Interviewer: The target is a macro domain protein from unclassified Caudoviricetes.

Target sequence: MPVVRIEGDMFMDRQAHAYINTVNLQGVTGCGIAEIMKRKFKYACQEYRDACHNGDITLGKVFYTHSYATGNPQTIVHFPTKQAWRNPSQIAWIEAGLISLRAWLLRCEDGYILAMPLLGCKNGQLDRKDVDPLIDKYLGDISHVEVRLYHLV

Starting binder: MLEVSEEDKRVFREFLRAWRQNNARRKVEEFNEILRRLVRRIREEEGLDPDDEDLYQDLFYYLYKNLR

Predicted structure:
């Protein structure tokens, strides 16, 4: 299915089975979406931080955790976009991460809904014009999965 | 003391196994009913706020770690 682009807050999407959490390798919580993730999905975010301390988080590989929030089970998919929290993202890391995410989505059941933000374009300083085509390339043709790309105005 | 029936434990384990294999949606409502029932019992026994979403997360995490 083509990627669905939605103006709004992805945390209001109660139909999504999984949410992307953009992360660094240090386990440091930035501002914005990351703070909301830490508050809403505290155990999933703790597992991510523990994995960072164990050296289990690598650029180019998604790390998923199981959570229960808003009265439903939900998967939190931690997508590394930065090595250190203050450093910018690199487009090669985004592409490698999208390949990993695609492989995970191909194993998901029919009618699966993923909610995600733009990757690496805010604190990571990447240009949306470079990231959007990669999202469409790797996520835009998975027939059994609906990928919802959220942006705030 | 929270007691979980053997049938509820079986359903919980089956759901978690399916979820780890990305194949869980067909059993979601059955699993949610178990959690709602357990949360309701805890709230009644301890007099807790019925709208506290932290209790759902706390109970899920406890079961997730202990009912593998």
């Amino acid at each position: 299915m083509p990627v669905v682009r939605i103006e709004g807050d992805m945390f209001m999407d109660r139909q999504a089975h999984a949410y992307i959490n953009t992360v660094n390798l240090q386990g440091v919580t930035g501002c914005g979406i990351a703070e909301i993730m830490k508050r809403k999905f505290k155990y999933a975010c703790q597992e991510y931080r523990d994995a960072c301390h164990n050296g289990d988080i690598t650029l180019g590989k998604v790390f998923y955790t199981h959570s229960y929030a808003t009265g439903n089970p939900q998967t939190i998919v931690h997508f590394p976009t930065k090595q250190a929290w203050r450093n910018p993202s690199q487009i090669a890391w985004i592409e490698a991460g999208l390949i990993s995410l695609r492989a995970w989505l191909l194993r998901c059941e029919d009618g699966y809904i993923l909610a995600m933000p733009l990757l690496g374009c805010k604190n990571g300083q990447l240009d949306r014009k470079d990231v959007d085509p990669l999202i469409d390339k790797y996520l835009g043709d998975i027939s059994h999965v609906e990928v919802r790309l959220y942006h705030l105005v | 003391m929270l007691e979980v029936s053997e049938e509820d434990k079986r359903v919980f384990r089956e759901f978690l196994r399916a979820w780890r294999q990305n194949n869980a949606r067909r059993k979601v409502e059955e699993f949610n009913e178990i959690l709602r029932r357990l949360v309701r019992r805890i709230r009644e026994e301890e007099g807790l706020d019925p709208d506290d979403e932290d209790l759902y997360q706390d109970l899920f995490y406890y079961l997730y770690k202990n009912l593998r």

Designer: All structures and binding effects here come from a prediction model, not from experiments.

Interviewer: The first round is R25Y+Q57W. What do the original residues touch?

Designer: Binder Arg25 hydrogen-bonds to the target's His17 and backbone around Asp110, and Gln57 to the backbone of target Lys40. Predicted affinity falls sharply, and the binder cannot be placed reliably. Bulky rings may suit these polar sites poorly. The starting design remains the template.

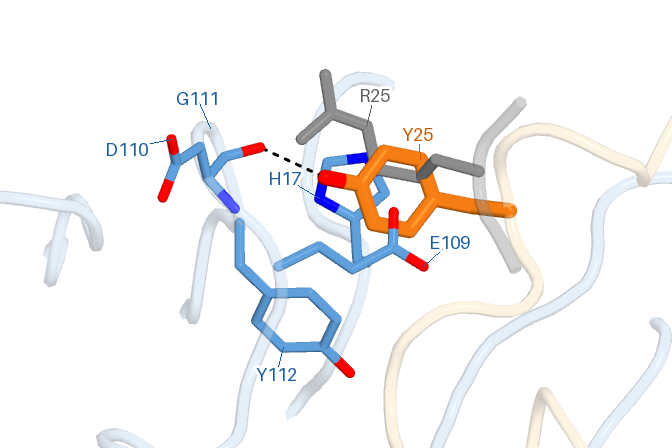
R25Y near target His17 and Glu109, with the old side chain gray, the new one orange and target residues blue. Dashes in these pictures mark polar contacts in a single prediction; only those that persist from model to model count as bonds in the text.

Interviewer: What about N22G+N23R+N32K+L48I?

Designer: Asn22 lies against the target's Trp104 and Cys108, and Asn32 hydrogen-bonds to its Tyr68 and Asn72; the other two contribute little contact. Predicted binding is reduced. With the pose uncertain, no single substitution can be blamed.

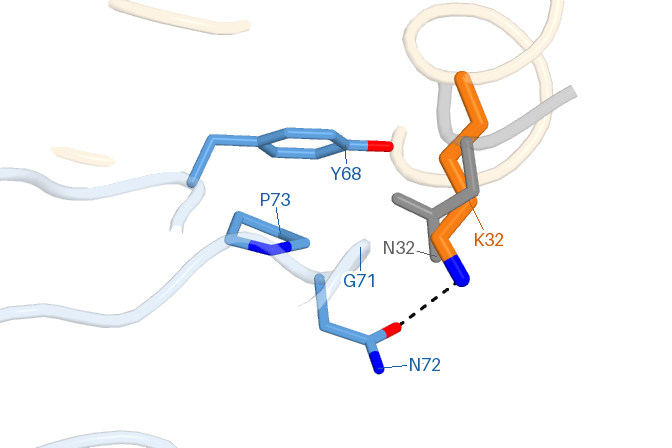
N32K near target Tyr68 and Asn72.

Interviewer: And E53D+Q57E+D58A, in the third helix?

Designer: Glu53 grazes target Thr70, Gln57 rests on target Tyr43, and Asp58 bonds to that tyrosine and target Lys42. Predicted affinity decreases, with no dependable pose. Removing Asp58's salt bridge may contribute.

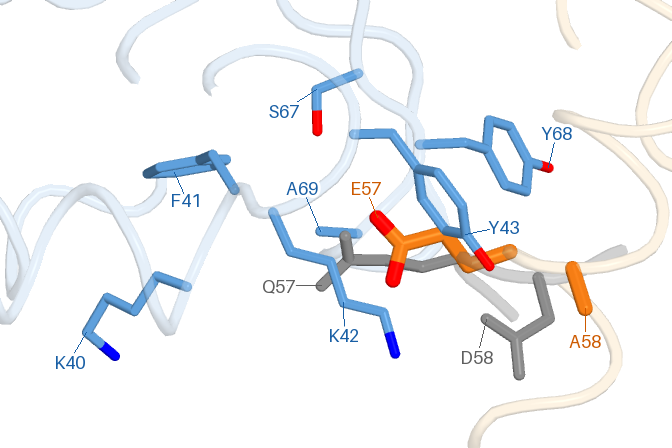
Q57E+D58A near target Lys42 and Tyr43.

Interviewer: Next is N23R+R26P+Q57D+Y64K.

Designer: Asn23 and Arg26 skim target Glu109, Gln57 reaches target Lys40, and the binder's Tyr64 hydrogen-bonds to target His66. Predicted binding is improved, making this the template. Asp57 now hydrogen-bonds to the backbone of the target's Tyr68 and Ala69, while Lys64 forms a salt bridge with its Glu47. A short carboxylate suits backbone NH groups, so either new pairing could explain the gain.

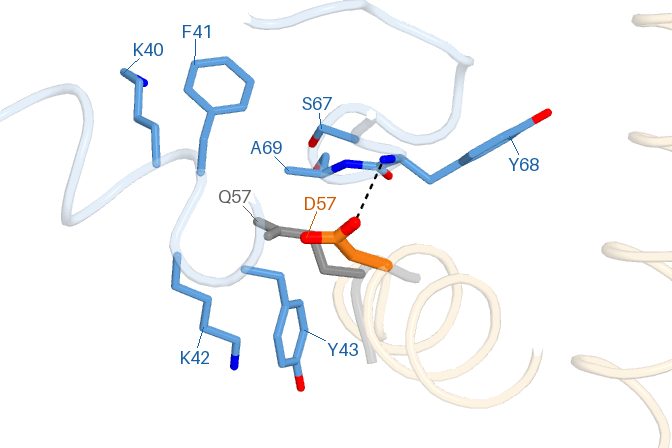
Q57D near target Tyr43, Tyr68 and Ala69.

Interviewer: How does W19M+A24P fare?

Designer: Trp19 covers the target's His66, Pro73 and Gln74 and hydrogen-bonds to its Thr75; Ala24 just brushes target Glu109. Predicted affinity drops steeply, leaving no trustworthy pose. Proline may disturb the start of the second helix, but its effect isn't separable from methionine's.

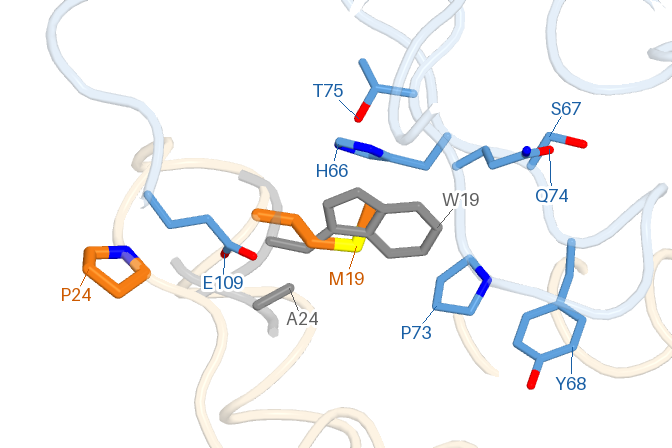
W19M+A24P near target His66, Pro73 and Glu109.

Interviewer: Then R20D+Y56F?

Designer: Arg20 only grazes the target's Tyr64 and His66, and Tyr56 sits on its Gly71. Predicted affinity rises, and both substitutions join the template. Asp20 hydrogen-bonds to target His66, as binder Lys64 now does, and Phe56 adds contact with target Tyr68. Better polar pairing and ring packing may both help.

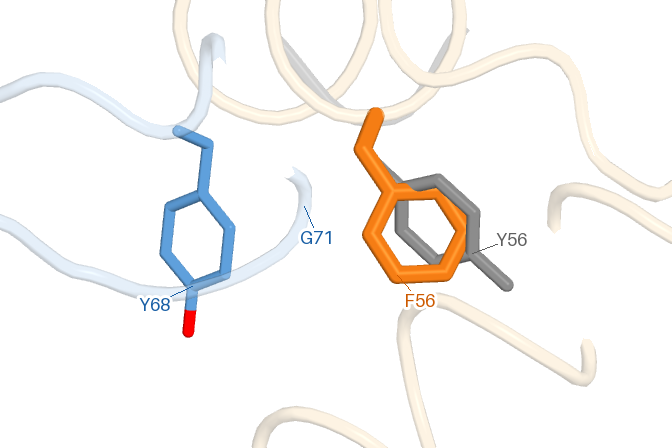
Y56F near target Tyr68 and Gly71.

Interviewer: What follows from N22M+L35I+F56D+D57Y?

Designer: Asn22 hydrogen-bonds to target Trp104, while Leu35, Phe56 and Asp57 all meet target Tyr68. Predicted binding is greatly reduced, and the placement is unreliable. Plausibly, trading a ring for a charge and removing Asp57's backbone bonds undoes the grip around that tyrosine.

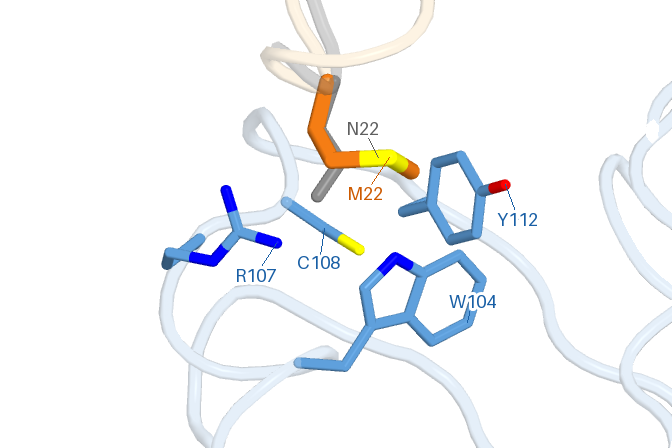
N22M near target Trp104 and Cys108.

Interviewer: And A24P+F56L?

Designer: Ala24 borders target Glu109, and Phe56 spans target Tyr68 and Gly71. The pair is expected to reduce affinity substantially. Leu56 keeps only the tyrosine contact, and binder Arg25 loses its backbone bond to Glu109, perhaps because of the neighboring proline.

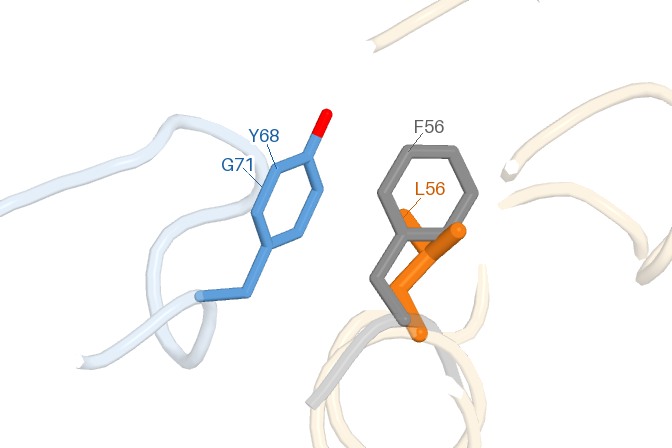
F56L near target Tyr68 and Gly71.

Interviewer: What about W19Y+N22F+N32H+E53I?

Designer: Trp19 covers target His66 and Pro73, Asn22 bonds to target Trp104, Asn32 bonds to target Tyr68 and Asn72, and Glu53 is peripheral. Predicted affinity decreases markedly. Phe22 finds packing against Trp104, but Tyr19 covers less of the target and His32 misses Asn72. Those losses may outweigh the addition.

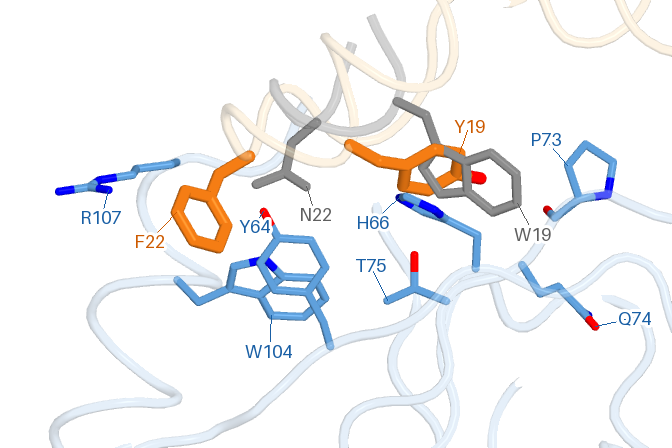
W19Y+N22F near target His66, Pro73 and Trp104.

Interviewer: Next, L16A+F31Y+K64F.

Designer: Leu16 and Lys64 touch target His66, Lys64 also pairs with target Glu47, and Phe31 meets target Tyr68. Predicted binding is much reduced. Ala16 loses contact, Tyr31 keeps it, and Phe64 retains packing without polar bonds. Binder Lys65 takes over the salt bridge, apparently without compensating.

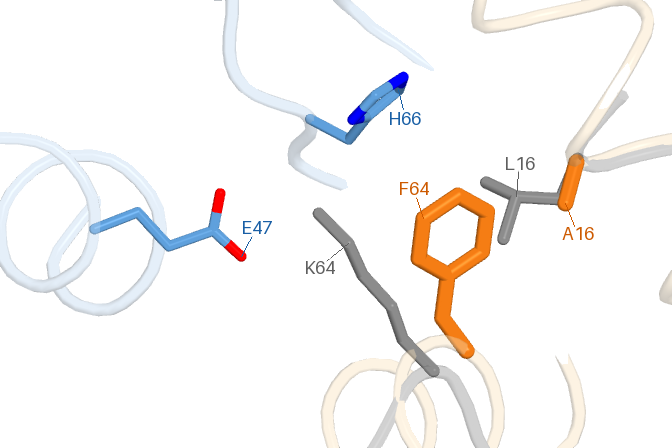
K64F+L16A near target Glu47 and His66.

Interviewer: How about N22A+F60V?

Designer: Asn22 sits by target Trp104, and Phe60 bridges target His66 and Tyr68. There is a large fall in predicted affinity. Ala22 gains a backbone bond to target Glu109, but Val60 no longer reaches His66, making the lost ring the likelier cause.

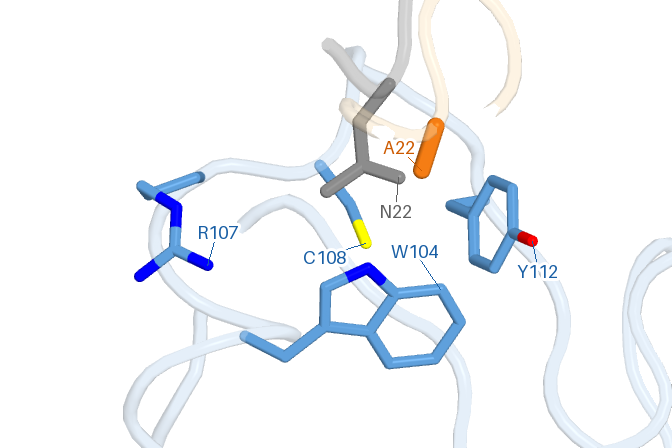
N22A near target Trp104 and Cys108.

Interviewer: And F15Y+E53L?

Designer: Phe15 nestles against target Tyr68 and Pro73, while Glu53 skims target Ala69. Predicted affinity falls a long way. Tyr15 hardly reaches Pro73, and Leu53 makes no lasting contact. The added hydroxyl may fit poorly in this nonpolar spot.

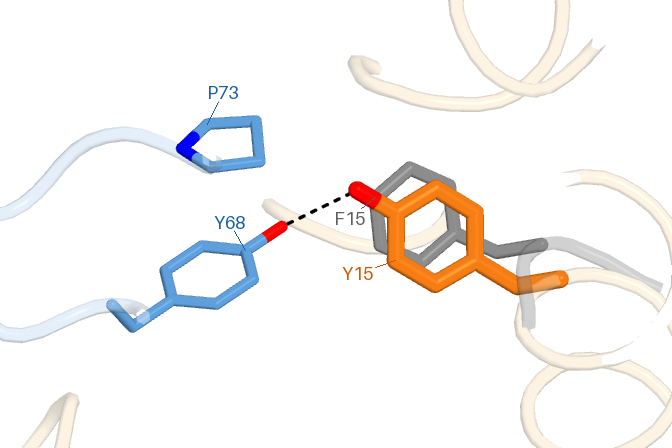
F15Y near target Tyr68 and Pro73.

Interviewer: What does F15L+F60W do?

Designer: Both phenylalanines touch the target's Tyr68, with Phe15 also on its Pro73 and Phe60 on its His66. Predicted binding is strongly reduced. Trp60 keeps both partners, but Leu15 loses contact, suggesting that position needs phenylalanine's reach. Tryptophan's bulk could also matter.

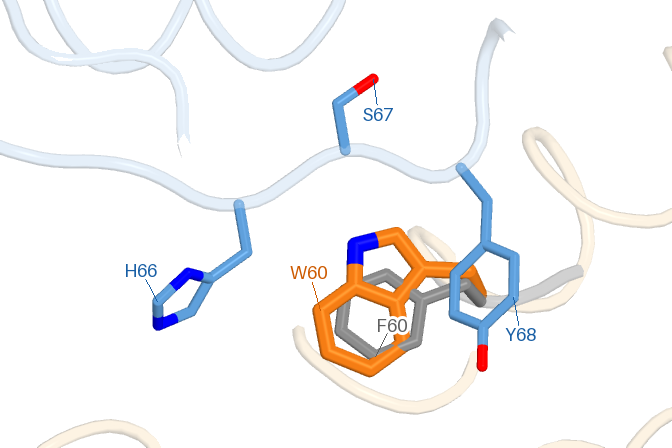
F60W near target His66 and Tyr68.

Interviewer: Then N32K+F60L?

Designer: Asn32 hydrogen-bonds to target Tyr68 and Asn72, and Phe60 rests on the same tyrosine. This is expected to reduce affinity considerably. Lys32 makes neither bond, and Leu60 leaves Tyr68, as do binder Phe15 and Trp19. The cluster around it seems to loosen.

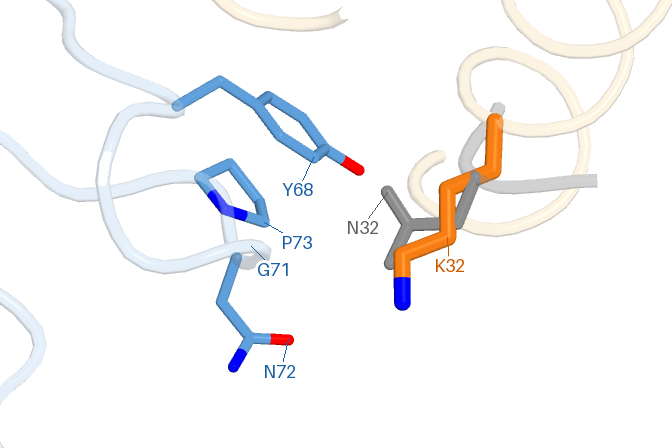
N32K near target Tyr68 and Asn72.

Interviewer: What about D20E+D57E+K64Y?

Designer: Asp20 and Lys64 bond to target His66, Lys64 also to target Glu47, and Asp57 to the target's backbone. Predicted affinity decreases sharply. All those bonds disappear. Glutamate keeps aspartate's charge, so its extra length probably spoils the geometry, while tyrosine cannot form a salt bridge.

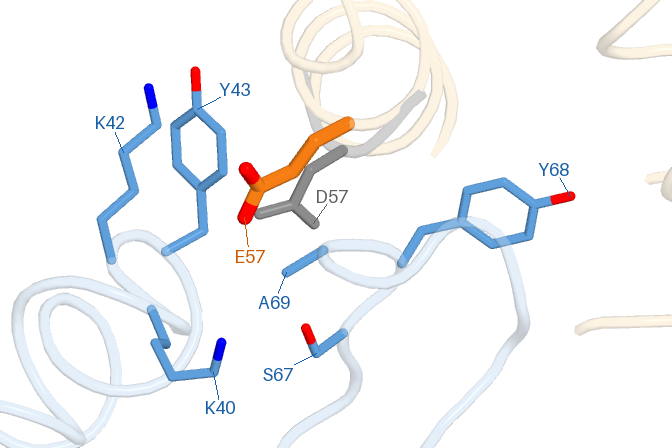
D57E near target Tyr43, Tyr68 and Ala69.

Interviewer: And W19M+N22G+P50K?

Designer: Trp19 spans target His66, Tyr68 and Pro73, Asn22 bonds to target Trp104, and Pro50 has no stable contact. Predicted affinity increases, giving a new template. Met19 keeps His66 and Pro73, and Lys50 stays clear of the target. Backbone hydrogen bonds now link binder Gly22 to target Glu109, Asp20 to target Trp104, and Arg23 to target Arg107. Ala22 allowed similar bonds, so a small residue may let this turn settle closer. W19M and N22G each appeared in a losing combination, so context matters.

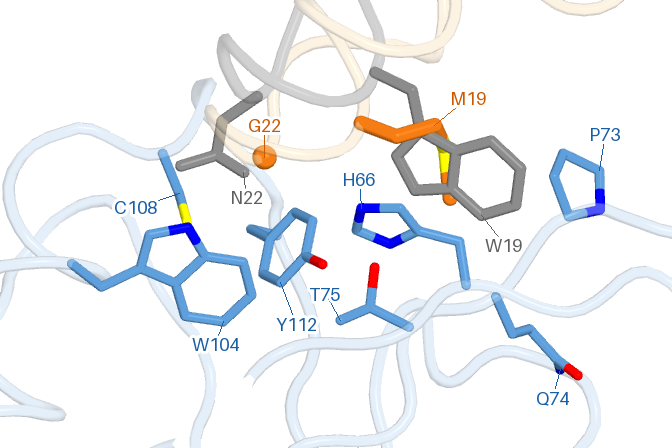
W19M+N22G near target His66, Pro73 and Trp104.

Interviewer: Next comes Q21R+V28L.

Designer: Gln21 lightly touches the target's Trp104, Arg107 and Cys108, and Val28 sits on its Pro73. Predicted binding is reduced. Both replacements keep those contacts, but binder Arg23 loses packing against target Cys108 and Glu109. The turn may shift, though the contacts don't show why.

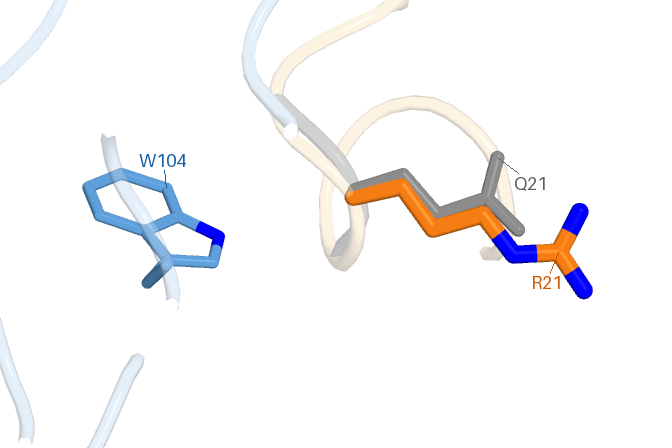
Q21R near target Trp104.

Interviewer: And Q21R+A24P+F56L?

Designer: Gln21 and Ala24 lie at the interface's edge, and Phe56 meets target Tyr68. Predicted affinity falls. Leu56 touches both Tyr68 and target Gly71, so lost packing there is no explanation. Binder Arg23 again leaves target Cys108, tentatively implicating the shared Q21R.

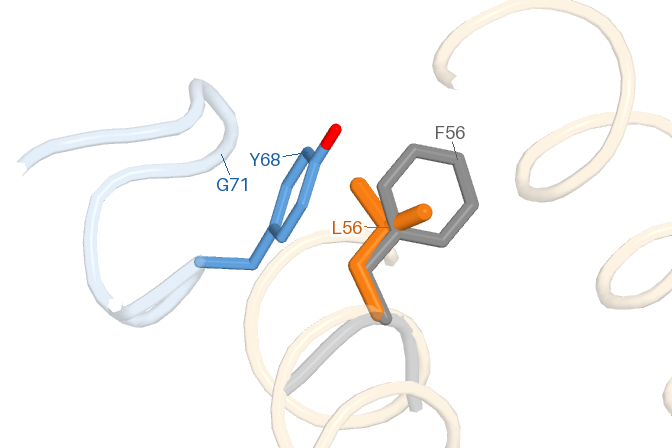
F56L near target Tyr68 and Gly71.

Interviewer: What about M19L+E53A+F60R?

Designer: Met19 and Phe60 flank target His66, and Glu53 touches target Gly71. Predicted binding is severely reduced, with no credible pose. Putting charged arginine into an aromatic cluster is a plausible cause, though it isn't isolated.

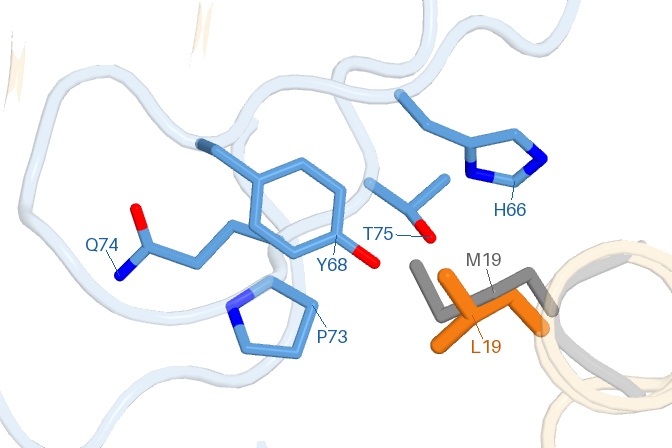
M19L near target His66, Pro73 and Gln74.

Interviewer: Which design comes out best?

Designer: The template combining N23R+R26P+Q57D+Y64K, R20D+Y56F and W19M+N22G+P50K. Its modelled interface is confident, and its predicted binding is greatly improved over the start.

Final binder: MLEVSEEDKRVFREFLRAMDQGRARPKVEEFNEILRRLVRRIREEEGLDKDDEDLFDDLFYYLKKNLR

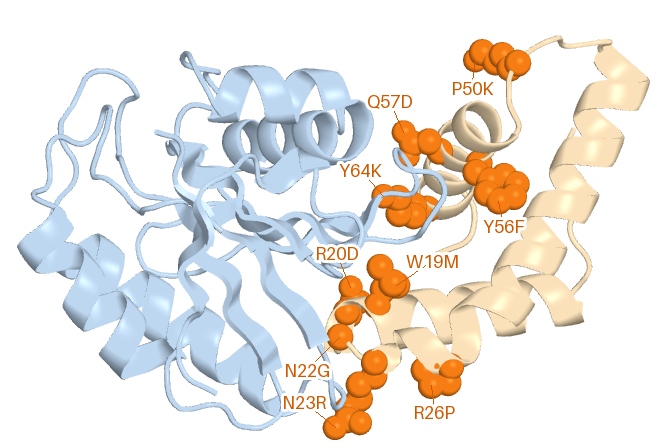
The final complex, with the target pale blue, the binder pale orange and side chains differing from the start as orange spheres.

Interviewer: So what does this target want from a binder?

Designer: The predictions favor a nonpolar cluster around the target's His66, Tyr68 and Pro73: binder Phe15, Phe31, Phe56 and Phe60, supported by Met19, Val28 and Leu35. Around it they favor precisely sized polar residues: Asp57 for the target backbone at Tyr68 and Ala69, Asp20 for target His66, Asn32 for target Tyr68, and Lys64 for target Glu47. Binder Asp58 and Tyr61 cover target Tyr43, while a small residue at binder position 22, with Arg23 and Arg25, engages the target's Arg107 to Asp110 stretch.

They disfavor replacing Phe15, Phe56 or Phe60, lengthening Asp20 or Asp57, and giving the binder arginine at 21, proline at 24 or lysine at 32. Every substitution came with others, so these preferences remain inferences.